Biochemist: The target is Holliday junction resolvase: MEDDWTHHGKVRAREAGGELTLVVDGLTTQGKYYKPLIYEFFRKSWRGSRPAWGEFSVEIGMEYVGEPPWMDLDNLAKALLDAIKGYAFHDDAQVARLLVERRPGERERIIIQVRKLNSNLMRRTLEG

The starting minibinder is: SPPLTPQERRFLRDFYMFIDDVVEFDDAYVAKGFAEEIAEDIKSPRVLREQIRRLRRILREAEREDPGKARTVRGILEAYREALRRAQ

Structural biologist: Every structure and binding outcome here is computed rather than measured.

Biochemist: True or false: Asp14→His + Asp41→Asn in the binder strengthens predicted binding.

Structural biologist: False; it gets much weaker. Asp14, in helix 1, hydrogen-bonds to target Thr29 and rests against Thr28 and Tyr33, while Asp41, in helix 2, forms a salt bridge with target Lys32. The variant has no reliable docking position. Histidine adds bulk and asparagine removes a charge, so either could be responsible.

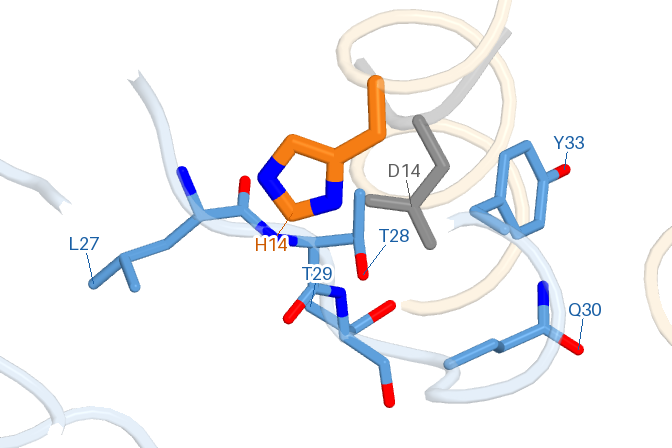
Asp14→His, overlaid on the earlier pose near target Thr28, Thr29 and Tyr33, with the old side chain gray, the new one orange and target residues blue. These views use one predicted model apiece and draw its polar contacts as dashes; some don't hold up in repeat predictions, and the text doesn't count them.

Biochemist: Does the Arg13→Gln + Phe18→Ile variant lose affinity?

Structural biologist: Yes, a large loss is predicted. In helix 1, Arg13 pairs with target Glu108 and hydrogen-bonds to the Leu27 backbone, and Phe18 lies against target Tyr33 and Pro36. Glutamine cannot make a salt bridge and isoleucine has no ring, but their effects can't be separated, and the new contacts are uncertain.

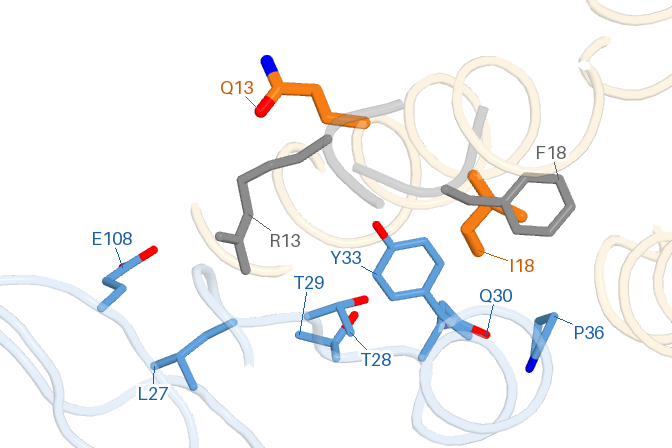
Arg13→Gln + Phe18→Ile near target Leu27, Tyr33, Pro36 and Glu108.

Biochemist: Is binding preserved with Asp14→Leu alone?

Structural biologist: No, predicted binding falls sharply, with no convincing complex. Leucine may be too bulky for the space aspartate occupies beside target Thr28, Thr29 and Tyr33.

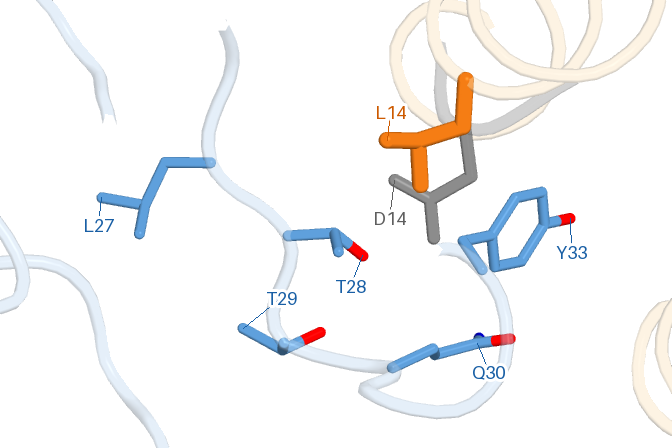
Asp14→Leu beside target Thr28, Thr29 and Tyr33.

Biochemist: Following Phe25→Asp + Asp41→Glu, how does the binder compare with the reference, our best design so far?

Structural biologist: It is predicted to bind far worse, and its placement is unclear. Phe25, in the loop after helix 1, covers target Pro36 and Glu40. Aspartate there might be repelled by Glu40, though lengthening the binder's Asp41 could also disturb its pairing with target Lys32.

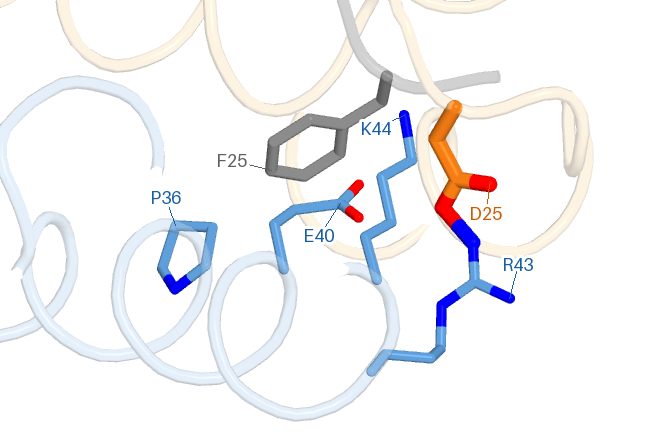
Phe25→Asp near target Pro36, Glu40, Arg43 and Lys44.

Biochemist: True or false: Phe34→Leu + Asp41→Lys strengthens binding.

Structural biologist: False; modelled binding is much weaker, without a trustworthy pose. Phe34, in helix 2, sits against target Lys35, Pro36 and Tyr39, and leucine offers less surface. Lysine at 41 would meet target Lys32 with a like charge. Both could contribute.

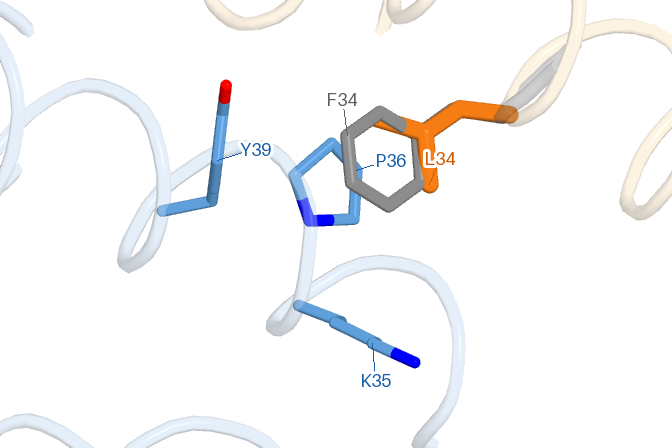
Phe34→Leu, overlaid on the earlier pose near target Lys35, Pro36 and Tyr39.

Biochemist: Does Asp14→Lys + Phe18→Met cost affinity?

Structural biologist: Yes, a great deal in the prediction, and no dependable arrangement emerges. Lysine may crowd the target loop around Thr29, while methionine replaces the flat ring against target Tyr33 and Pro36 with a flexible chain. Neither mutation is isolated here.

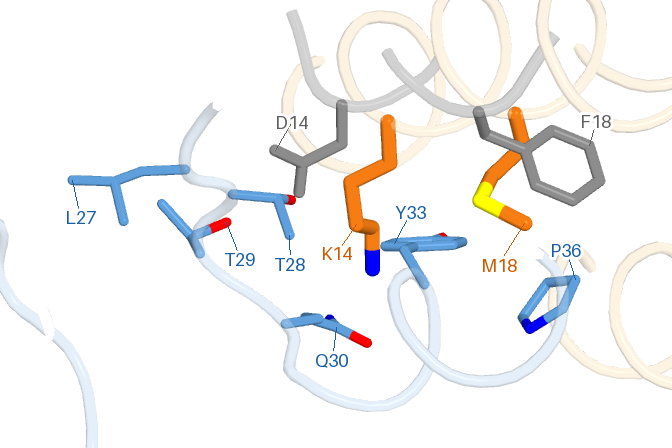
Asp14→Lys + Phe18→Met near target Thr28, Thr29, Tyr33 and Pro36.

Biochemist: Is binding preserved with Asp27→Tyr?

Structural biologist: No, it is expected to drop steeply, and the docking becomes uncertain. This binder loop residue only grazes target Arg43, so its contacts don't explain the loss.

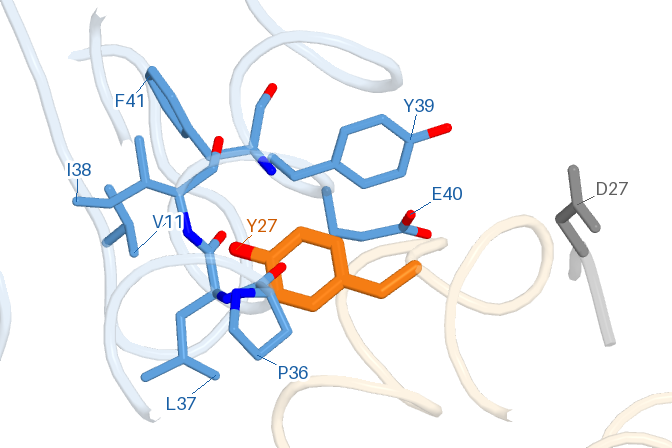
Asp27→Tyr, overlaid on the earlier pose near target Pro36, Tyr39 and Glu40.

Biochemist: How does Phe34→Ala compare with the reference?

Structural biologist: Its computed binding is far worse, with no well-defined complex. A methyl group presumably cannot replace the ring's coverage of target Lys35, Pro36 and Tyr39.

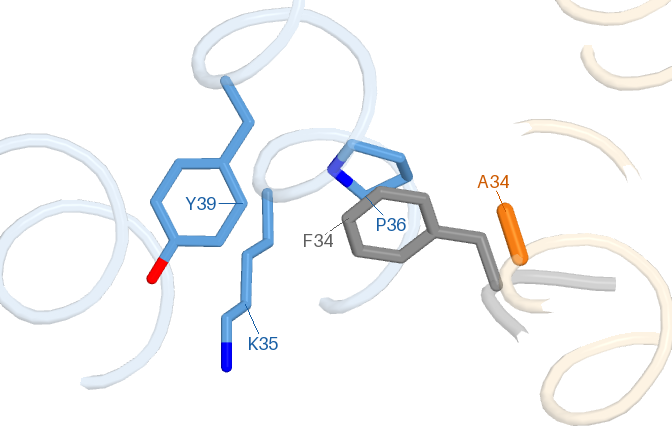
Phe34→Ala facing target Lys35, Pro36 and Tyr39.

Biochemist: True or false: Phe34→Pro strengthens binding.

Structural biologist: False; predicted binding weakens greatly, and the binder can't be placed with confidence. Proline gives up the same aromatic surface and, lacking a backbone amide hydrogen, may also distort helix 2.

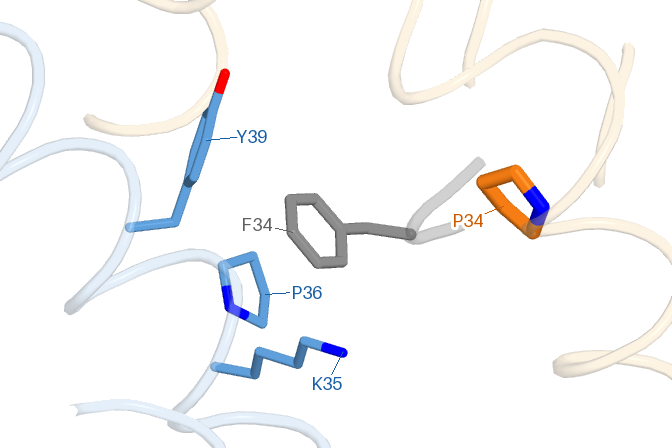
Phe34→Pro, overlaid on the earlier pose near target Lys35, Pro36 and Tyr39.

Biochemist: Does the Val22→Ile variant lose affinity?

Structural biologist: No, it is predicted to gain substantially and becomes the reference. Val22, in helix 1, touches target Pro36. Isoleucine keeps that contact and also reaches Tyr33, suggesting that its extra carbon fills a hydrophobic gap. Its neighbors adjust too: the binder's Phe18 picks up target Lys10 and Gly26, and Asp14 gains a hydrogen bond to target Thr28, while Met17 loses some packing.

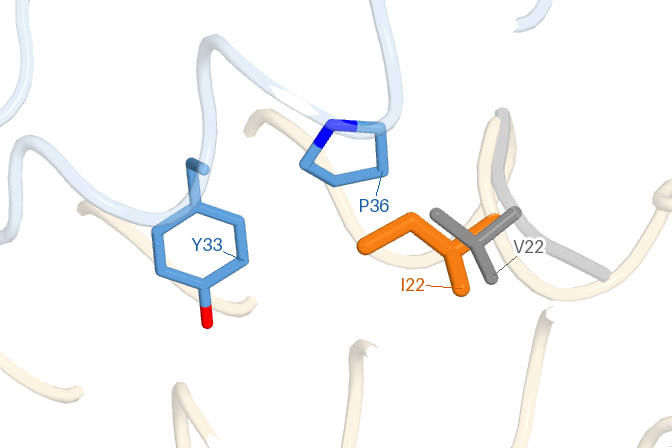
Val22→Ile beside target Tyr33 and Pro36.

Biochemist: Is binding preserved with Asp14→Ala?

Structural biologist: Preserved and improved, according to the prediction, so this is the new reference. Aspartate's hydrogen bonds to target Thr28, Thr29 and Gln30 disappear, and alanine simply rests on Tyr33. Those bonds may not repay the cost of stripping water from a charge. With histidine, leucine and lysine all appearing in weaker variants, I infer that this site prefers something small.

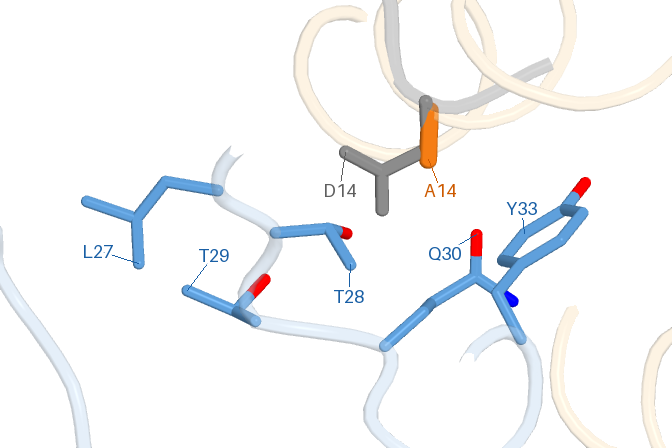
Asp14→Ala near target Thr28, Thr29, Gln30 and Tyr33.

Biochemist: Following Phe25→Met + Val73→Ala, how does the binder compare with the reference?

Structural biologist: It is expected to bind far worse, and its pose is unreliable. Phe25 now touches target Pro36, Tyr39 and Glu40, where methionine may be too flexible. Val73, in helix 4, has no consistent contact with the target, but shrinking it could loosen the binder's fold. Either explanation remains open.

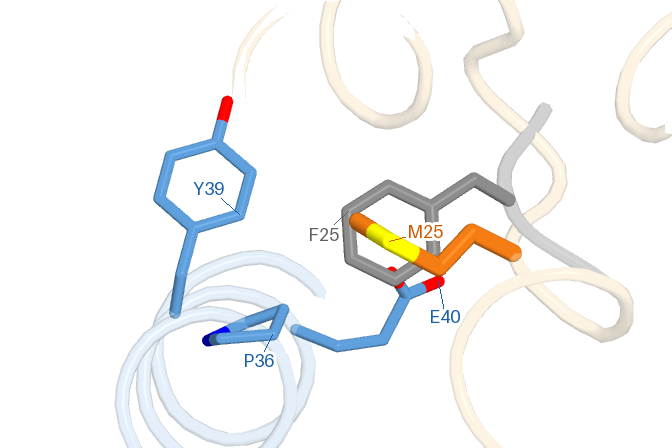
Phe25→Met near target Pro36, Tyr39 and Glu40.

Biochemist: True or false: Phe34→His strengthens binding.

Structural biologist: False; binding is modelled as much weaker. Histidine keeps target Pro36 but loses Lys35 and Tyr39, and the binder's Phe18 and Ile22 shed contacts too. A smaller, more polar ring seems a poor substitute for phenylalanine's broad hydrophobic face.

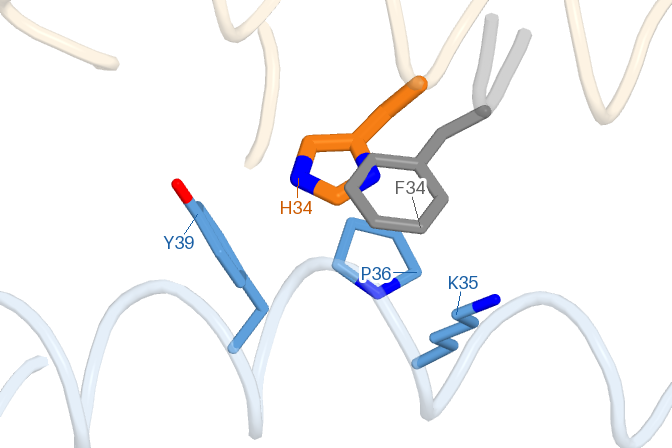
Phe34→His facing target Lys35, Pro36 and Tyr39.

Biochemist: Does Phe11→Asp + Phe25→Ile lose affinity?

Structural biologist: No, it gains predicted affinity, and both mutations join the reference. In helix 1, Asp11 hydrogen-bonds to target Gln30, which phenylalanine merely leaned on. Ile25 retains target Pro36 and Glu40 while giving up Tyr39. A polar partner may suit Gln30, and a compact hydrophobic group may suffice over Pro36, but neither change can claim the gain alone.

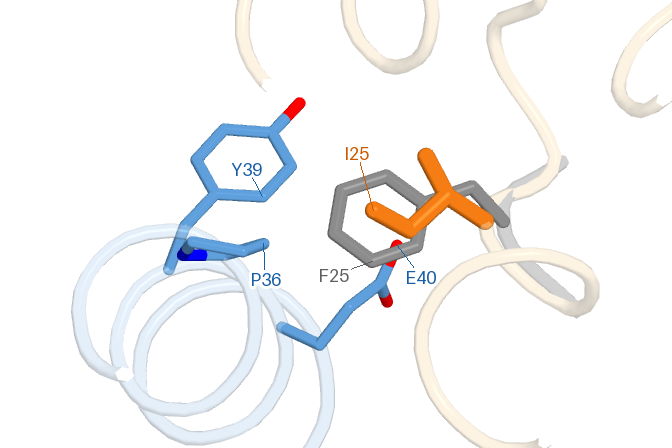
Phe25→Ile near target Pro36, Tyr39 and Glu40.

Biochemist: Is binding preserved with Phe18→Asn?

Structural biologist: Yes, essentially preserved in the prediction, and the reference keeps Phe18. Its ring contacts target Lys10, Gly26, Thr28, Tyr33 and Leu37. Asparagine holds on to Tyr33 and hydrogen-bonds to Lys10 and Thr28. Elsewhere, the binder's Tyr80 gains a hydrogen bond to target Tyr33, while its Asp11 and Arg13 lose theirs. The gains and losses appear to balance.

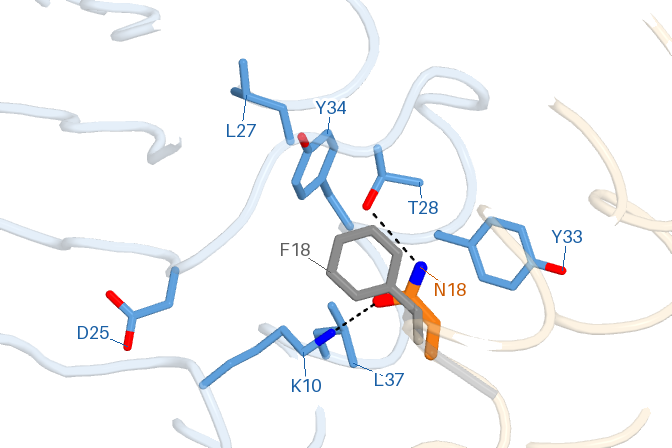
Phe18→Asn among target Lys10, Thr28, Tyr33 and Leu37.

Biochemist: How does Ala14→Ser compare with the reference?

Structural biologist: It is predicted to bind comparably, so alanine stays. Ala14 by now touches target Gln30 and Tyr33. Serine keeps Tyr33 and adds a hydrogen bond to Thr28, but the bond from the binder's Asp11 to target Gln30 disappears. That fits a site where small size matters more than hydrogen bonding.

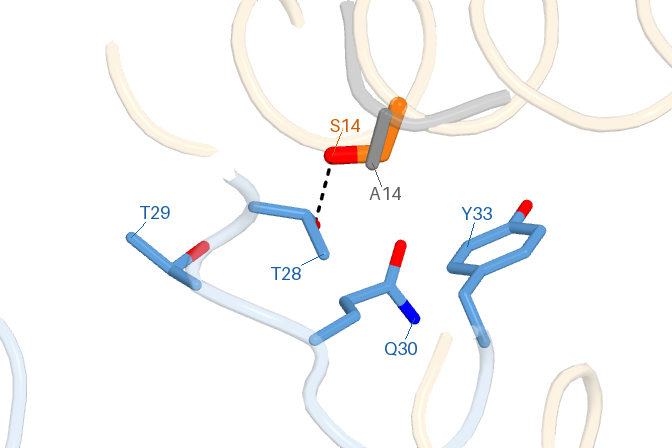
Ala14→Ser near target Thr28, Gln30 and Tyr33.

Biochemist: True or false: Ile38→Pro + Glu40→Arg strengthens binding.

Structural biologist: False; computed binding is far weaker. Both sit in helix 2. Ile38 contacts target Lys32 and Tyr33, whereas proline keeps only Tyr33. The binder's Glu40 forms a salt bridge with Lys32, whereas arginine finds no lasting partner. Its Glu37 and Asp41 also lose contacts with that lysine. Helix distortion, charge reversal or both could be responsible.

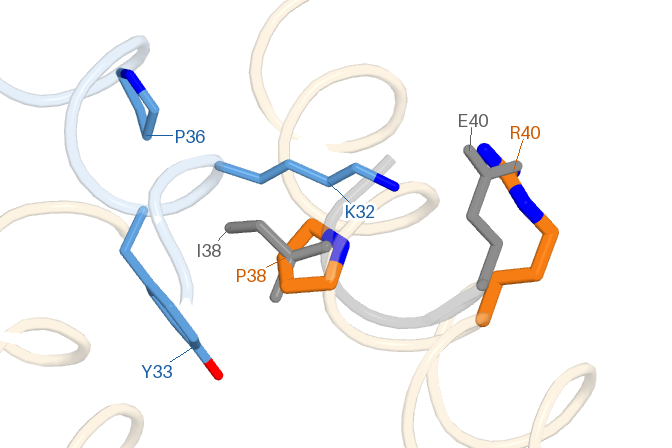
Ile38→Pro + Glu40→Arg near target Lys32, Tyr33 and Pro36.

Biochemist: Does the Tyr80→Leu variant lose affinity?

Structural biologist: Yes, the predicted loss is large, and no credible pose remains. Tyr80, in helix 4, only brushes target Tyr33, too little to explain this. It might support the binder's own fold.

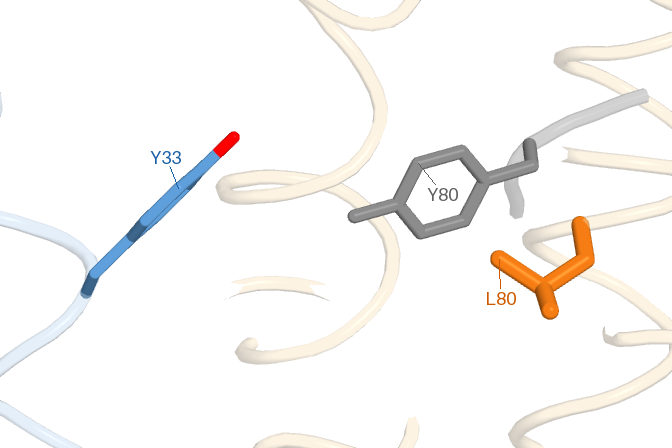
Tyr80→Leu near target Tyr33.

Biochemist: Which design comes out best?

Structural biologist: The one carrying Phe11→Asp + Asp14→Ala + Val22→Ile + Phe25→Ile. It has a confidently modelled interface and is predicted to bind far better than the starting design.

Its sequence is: SPPLTPQERRDLRAFYMFIDDIVEIDDAYVAKGFAEEIAEDIKSPRVLREQIRRLRRILREAEREDPGKARTVRGILEAYREALRRAQ

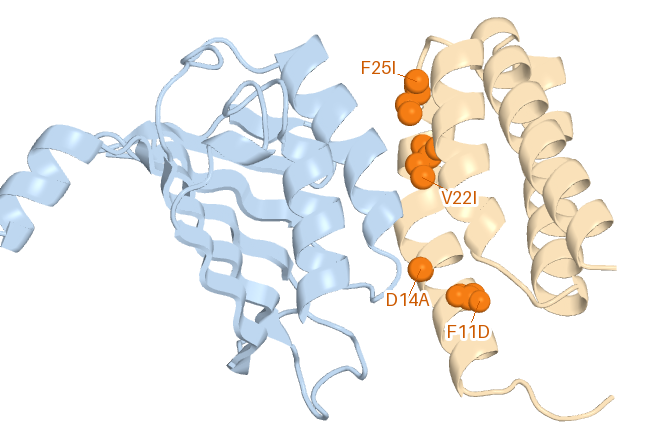
The final complex, with the target pale blue, the binder pale orange and side chains that differ from the start as orange spheres.

Biochemist: What does this target want from a binder?

Structural biologist: The predictions favor hydrophobic coverage of the target helix bearing Tyr33, Pro36 and Tyr39. On the binder, that means isoleucine at 22 and phenylalanine at 34, supported by Ile25 and Ile38. Position 14 does best with a small, uncharged side chain, alanine or serine. Position 18 accepts either phenylalanine's packing or asparagine's hydrogen bonds.

Around that core, the favored design uses complementary polar groups, though none is tested alone. The binder's Asp11 meets target Gln30, its Arg13 meets Glu108, its Asp21 meets Lys10 and its Asp26 meets Arg43. Its Glu40 and Asp41 both pair with target Lys32.

The predictions argue against bulk at 14 and against replacing Phe34, and, less certainly, against proline in helix 2 or positive charge facing target Lys32. They also favor keeping the binder's Asp27 and Tyr80, however little these touch the target.